# Fitting a minibinder to the helical face of a YCII-related protein

The surface covered by this binder was a mostly helical patch on a YCII-related domain-containing protein from Actinomycetes, with alanines and a threonine flanked by larger hydrophobic and charged side chains.

Target sequence: MFVVLLHYTAPESEIDMRLVDHYEWISRHYDAGDFIAAGQQHPREGAVIIARAMPRLRLDAILATDPFVLHRLARYEVIEFRALRTIPELAKYADPLTVPS

Starting 93-residue minibinder: HESLKEIAEEIEKNLNDEQKEFLEALVEKVKNRKDGEEAEKLIKRAEAIFEELKNLSPDELDGAIAAIALALEAGLDEELILMTLENFIELIQ

In silico complex, binder last:
């Protein structure tokens, strides 16, 4: 699984101008099953996306199309981790070597 | 002197038929831009990006073509697709 940290590099007014496009991009990847969760950071300095397991270079290709990155409003930090344990509702995202309970 | 198609053909030597179609679609969008001076700047930008693609590993190149495919599917214009490739290259560094 991946934790994707989006760091805003532009003023909030510029972020707000592109917010609808960013949410539409998120929705497409939700519907495709690429993203599990997404939300705004507190304080409002960026966003967090939780992505399912996939090849890292495929994730990079997906992230490269984010309207915030296309318009130079943000940058990404990506953390890959093994989901060794999950709550039952997320068991299908657990690491294949670990049997979810 | 215009080398965009020549650079693309060199990249295509390492691509399957489906991947070639995505790259060719981008080449055609760039070449069909009719803004005069802006079209020339876009062609030079594309040539520079495609030269960078030649330096990628096979797996990285597959990822770059996937980025083109995703951008085409999203309906992005040729300038935004080139920016997508620039972003992809930056992300994999």
């Amino acid at each position: 699984m991946f934790v994707v940290l989006l760091h805003y590099t532009a003023p909030e007014s510029e972020i707000d101008m592109r917010l609808v496009d960013h949410y539409e991009w998120i929705s497409r990847h939700y519907d495709a099953g690429d993203f599990i969760a997404a939300g705004q950071q507190h304080p409002r300095e960026g966003a967090v996306i939780i992505a399912r397991a996939m090849p890292r270079l495929r994730l990079d290709a997906i992230l490269a199309t984010d309207p915030f990155v296309l318009h130079r409003l943000a940058r990404y930090e990506v953390i890959e981790f093994r989901a060794l344990r999950t709550i039952p509702e997320l068991a299908k995202y657990a690491d294949p070597l670990t049997v979810p309970s | 002197h215009e080398s965009l198609k020549e650079i693309a053909e060199e990249i295509e030597k390492n691509l399957n038929d489906e991947q070639k179609e995505f790259l060719e679609a981008l080449v055609e969008k760039v070449k069909n831009r009719k803004d005069g001076e802006e079209a020339e700047k876009l062609i030079k930008r594309a040539e520079a990006i495609f030269e960078e693609l030649k330096n990628l590993s096979p797996d990285e190149l597959d990822g770059a073509i996937a980025a083109i495919a995703l951008a085409l599917e999203a309906g992005l214009d040729e300038e935004l697709i080139l920016m997508t490739l620039e972003n992809f290259i930056e992300l994999i560094q």

The binder's helix 4 lay against target L57, A61 and I62, while helix 5 covered a strip from target L57 to R72. Every structure and outcome here reflects a computer model's view of the interface, not a lab result. Each mutant was made from the working design, meaning the best binder up to that point, and all swaps were in the binder.

## Around target A61, A64 and T65

The first swap was T84A, and predicted binding improved. Binder T84, in helix 5, had rested against target A64 and T65, whereas alanine only grazed those two and target L70. Less contact did better, which suggests that threonine crowded a tight spot. T84A was carried forward.

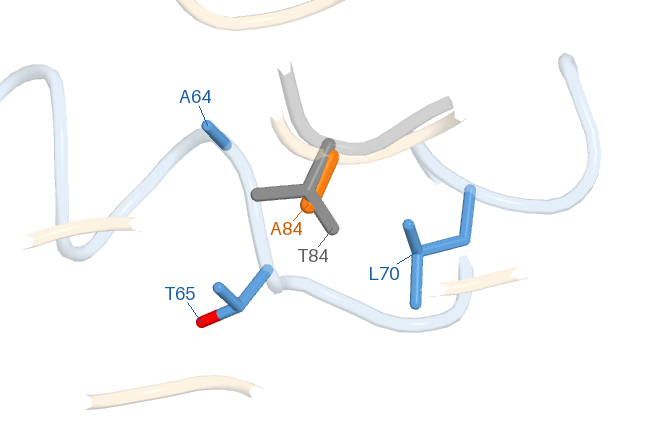
T84A beside target A64, T65 and L70, with the old side chain gray, the new one orange and target residues blue. The close-ups each come from a single predicted structure, whose polar contacts are dashed; only those that persist from model to model count as bonds in the text.

Versus the working design, A67Y+A74V was probably a far weaker binder. In helix 4, A67 had sat against target A61, and A74 had brushed target R28. The mutant could not be placed reliably on the target. Tyrosine may have been too big for an alanine-to-alanine contact, but the two swaps were not separated.

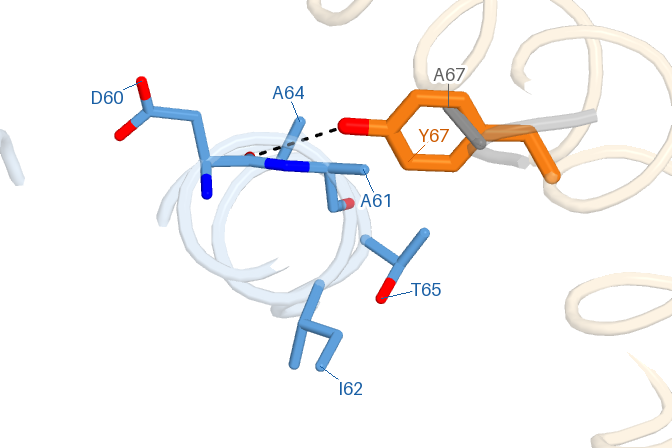
A67Y among target D60, A61, I62, A64 and T65.

## The edges at target L57 and R72

Predicted affinity after E60W stood far below that of the working design. Glutamate and tryptophan both leaned on target L57 from helix 4, but binder L91 lost its contact with target D60. The large ring may have disturbed the seating of the neighboring helix.

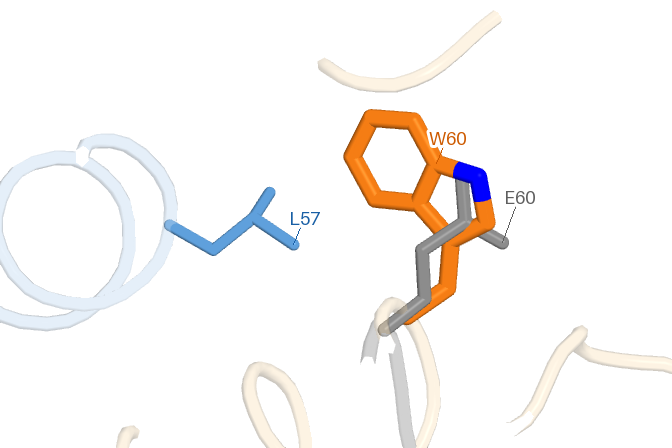
E60W next to target L57.

With E90D, modelled binding held about steady. Binder E90, in helix 5, had originally formed a salt bridge with target R72, but that was already gone in the working design. The shorter aspartate found no lasting partner either, and E90 stayed.

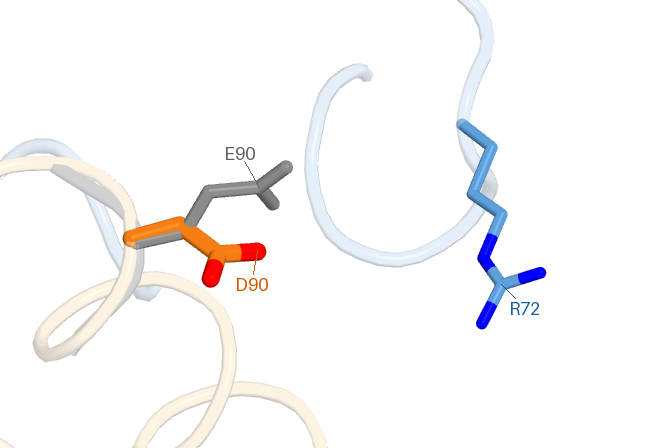
E90D shown with target R72.

## The central face, from target R58 to T65

The L70K mutant was expected to bind far more weakly than the working design. Binder L70, in helix 4, had nestled against target A61 and I62. Lysine kept only I62 of that pair and brought its positive charge close to target R58, so repulsion and lost packing plausibly both contributed.

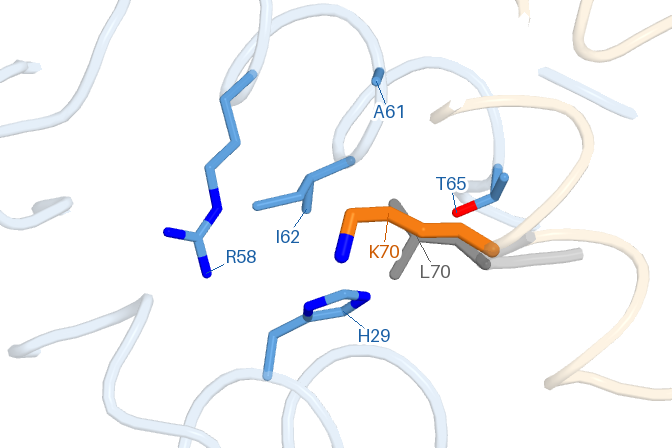
Binder swap L70K among target H29, R58, A61, I62 and T65.

Computed affinity after L70P+A84S+E90Q fell far below the working design's. Binder L70 had supplied hydrophobic packing, A84 a light touch and E90 no stable contact, and the mutant had no trustworthy binding geometry. Proline breaking helix 4 was the obvious suspect, although it was never tried alone.

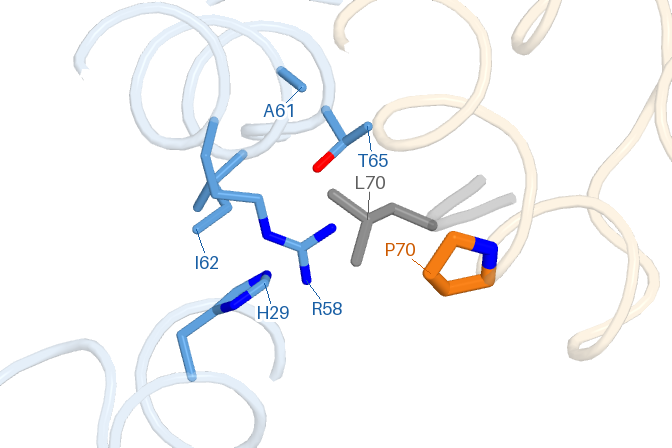
Binder swap L70P, laid onto the earlier design's pose, near target H29, R58, A61, I62 and T65.

For A67V, predicted binding was roughly unchanged. Valine met target A61 just as alanine had. Binder N87 gave up packing with target A64 and V69 and moved its hydrogen bond from the backbone of target A64 to that of target L70, which binder L80 now also pressed against. Gains and losses apparently balanced, and A67 was retained.

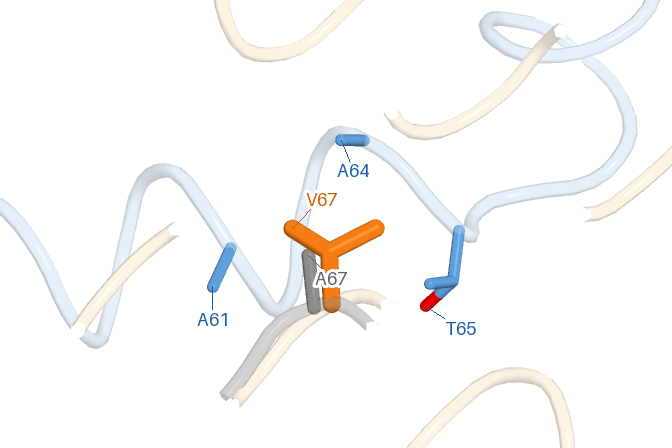
A67V facing target A61, A64 and T65.

Against the working design, A71Q+A84S+E90Q was probably the weaker binder. Binder Q71, in helix 4, and S84 both pressed on target T65, which the alanines had only skimmed, while Q90 had no steady partner. Binder L70 traded target A61 for H29, and binder A74 settled against target R28. Extra bulk over the threonine may have nudged helix 4, but no single swap could be blamed.

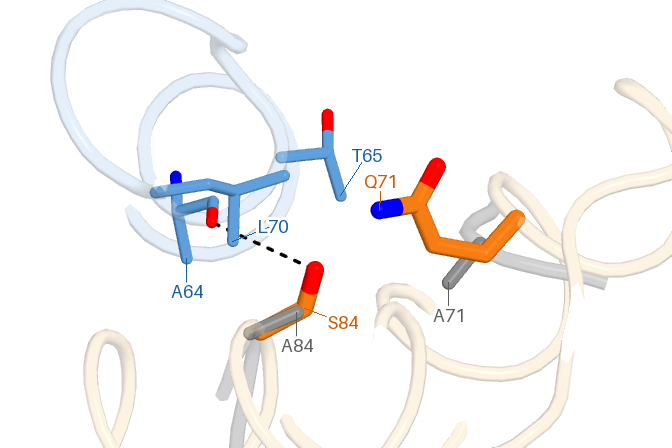
A84S and A71Q with target A64, T65 and L70.

Affinity after A67R was predicted to lie far below that of the working design. Alanine had fitted against target A61, but with arginine no dependable complex emerged. Together with the tolerated valine and the tyrosine-containing mutant, this suggested room for only a small side chain.

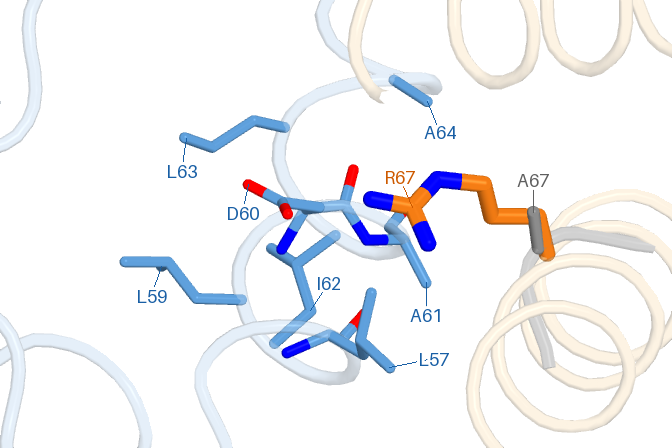
A67R, laid onto the earlier design's pose, near target L57, D60, A61 and A64.

## The flanks near target R58 and target L70

Next came K54A+A66F+M83Q, and modelled binding improved. Binder position 54, in helix 3, had no stable target contact before or after. In helix 4, F66 covered target R58, A61 and I62, where alanine had just grazed the first two. In helix 5, Q83 preserved methionine's packing against target L70 and added a hydrogen bond to target R72, a natural partner for an amide oxygen. Binder L70 also moved from target A61 to H29. All three swaps were kept, though this mutant could not apportion the credit.

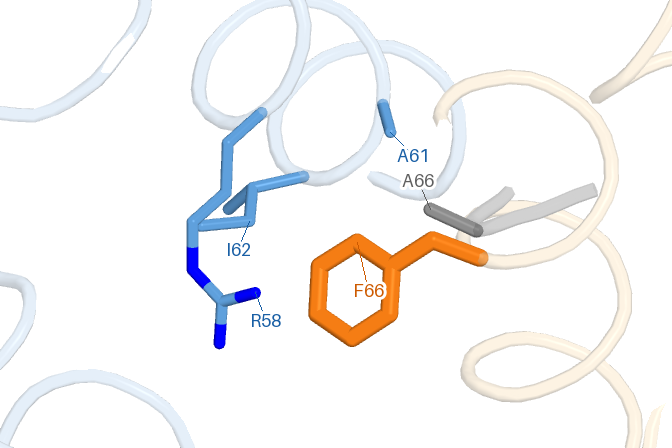
A66F beside target R58, A61 and I62.

Versus this new working design, A25T+F66A was probably about as good a binder. Binder position 25, in helix 2, engaged nothing on the target either way. Removing the ring left only glancing contacts with target R58 and A61, while binder L70 returned from target H29 to A61. The ring seemed dispensable despite its packing, but neither swap was adopted.

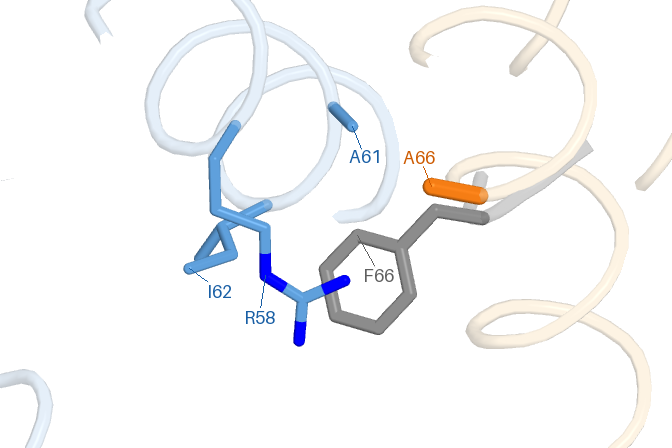
F66A with target R58, A61 and I62.

Expected affinity after L80F+I92L stood below the working design's. In helix 5, F80 lay firmly against target L70 and H71, which leucine had hardly reached. However, L92 only brushed target L57, where isoleucine had engaged both L57 and D60, and binder L91 lost target A64. The losses at the helix end may have outweighed the new contacts, or the phenylalanine may itself have tilted the helix.

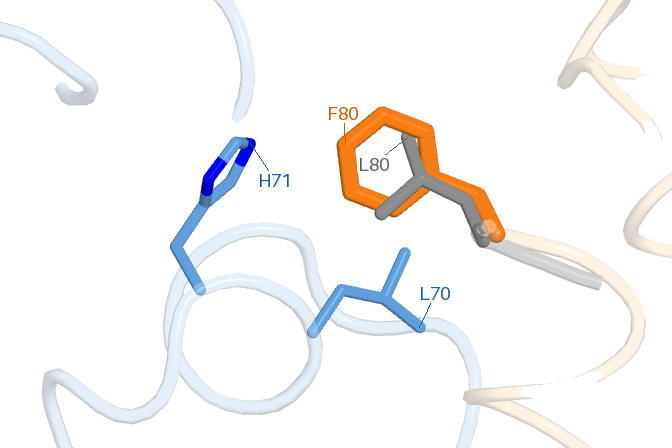
L80F against target L70 and H71.

With E60I+Q83M+A84W, predicted binding worsened sharply. Binder E60 had contacted target L57, Q83 had reached target L70 and R72, and A84 had lain near target A64 and T65. The mutant's placement was too uncertain to read new contacts. Tryptophan seemed the likeliest problem, given that even threonine had lost to alanine there, but it was not isolated.

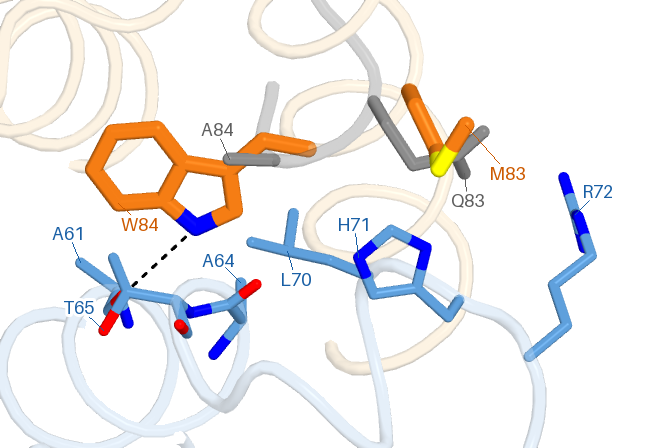
A84W and Q83M among target A61, A64, T65, L70, H71 and R72.

F66A alone probably bound about as well as the working design. Packing against target R58, A61 and I62 again dwindled to a light touch on the first two, and binder L70 regained target A61, perhaps compensating. By inference, the earlier triple swap owed more to M83Q than to the ring, although K54A was not ruled out. F66 stayed.

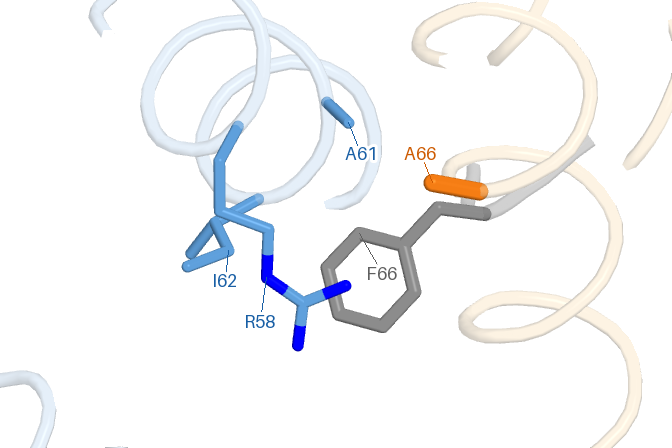
The single swap F66A near target R58, A61 and I62.

## Around target D60, A61 and A64

Predicted affinity after H1S+F88Y rose above that of the working design. Binder position 1, in the terminal loop, had no lasting target contact in either form. In helix 5, F88 had lain against target L57, D60 and A61, and tyrosine kept the last two. Its hydroxyl might suit the surroundings of an aspartate, but no new hydrogen bond appeared, and the contacts did not explain the gain. Both swaps were carried forward.

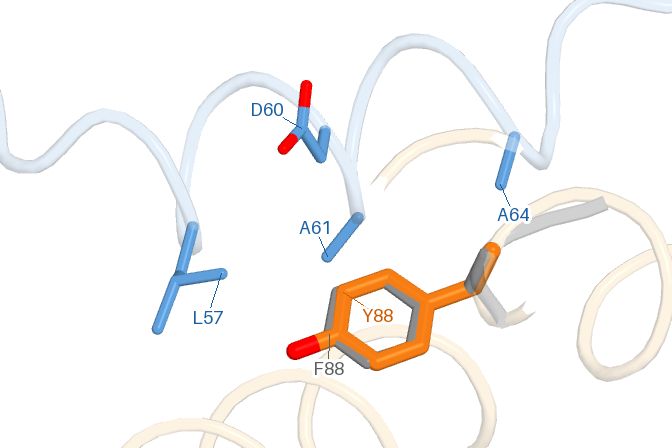
F88Y beside target L57, D60, A61 and A64.

For A84Y+N87L+Y88F, computed binding was much worse. No reliable complex replaced the old arrangement, in which binder A84 skimmed the target, Y88 covered target D60 and A61, and N87 touched target A64 and V69. Leucine could not have made asparagine's hydrogen bond to the target A64 backbone, and tyrosine probably crowded binder position 84, but each swap's share remained unknown.

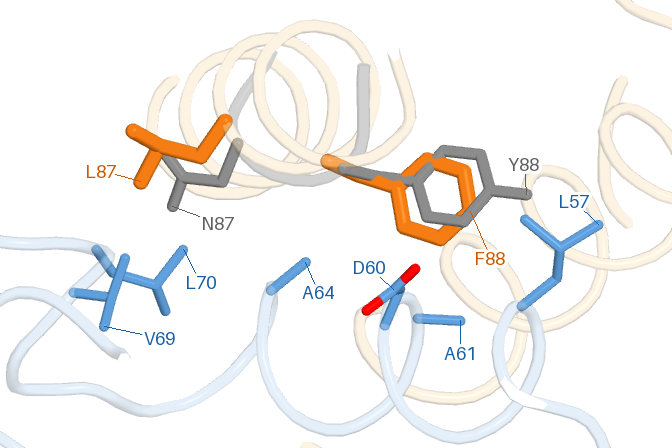
Y88F and N87L, laid onto the earlier design's pose, with target L57, D60, A61, A64, V69 and L70.

Compared with the working design, E2R+N14Q+F66L was likely an about equally good binder. The two helix 1 positions made no stable target contact before or after. Binder L66 kept target R58 and A61 but not I62, again suggesting a permissive site. These swaps were left behind.

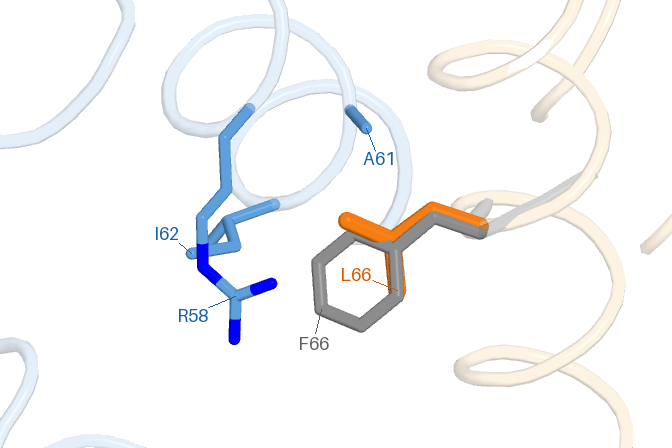
F66L near target R58, A61 and I62.

Modelled affinity after L91D dropped far below the working design's. Binder L91, near the end of helix 5, had been tucked against target D60, L63 and A64. With aspartate the binder shifted, and D91 formed a salt bridge with target R18 while sitting near the like-charged target D21. Binder E60 lost target L57, and binder N87 lost its hydrogen bond to target A64. A carboxylate was presumably unwelcome in a largely hydrophobic site bordered by another aspartate.

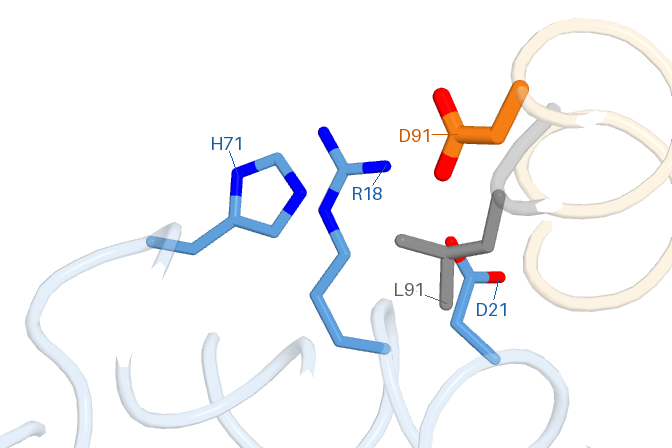
L91D, with the old binder laid onto the new pose, near target R18, D21 and H71.

## The interface as a whole

The best design was the one produced by H1S+F88Y. It carried H1S+K54A+A66F+M83Q+T84A+F88Y relative to the start and was predicted to bind far better, with a confidently modelled interface.

Final sequence: SESLKEIAEEIEKNLNDEQKEFLEALVEKVKNRKDGEEAEKLIKRAEAIFEELANLSPDELDGAIFAIALALEAGLDEELILQALENYIELIQ

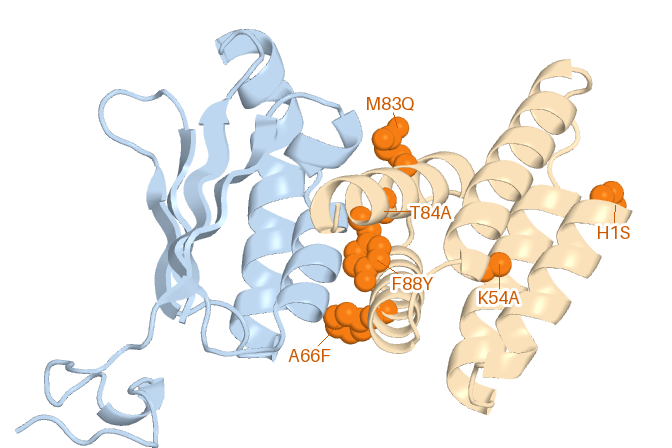
The whole final complex, with the target pale blue, the binder pale orange and side chains that differ from the start as orange spheres.

The predictions favored small binder side chains opposite target A61, A64 and T65: alanine at 84, and alanine or valine at 67. Around these they favored hydrophobic packing, with binder L70 on target H29 and I62, binder L91 on target D60, L63 and A64, and probably binder I92 on target L57 and D60.

Polar groups had a place too. Binder N87 hydrogen-bonded to the target A64 backbone, and glutamate was preferred to tryptophan at binder position 60. Binder Y88, over target D60 and A61, and binder Q83, on target L70, each arrived with other swaps, so their support was less direct, and the hydrogen bond to target R72 was absent from the final model. Binder position 66 accepted alanine, leucine or phenylalanine.

The predictions argued against bulk at binder positions 60, 67 and 84, a positive charge at 70, a negative charge at 91 and, probably, proline within helix 4.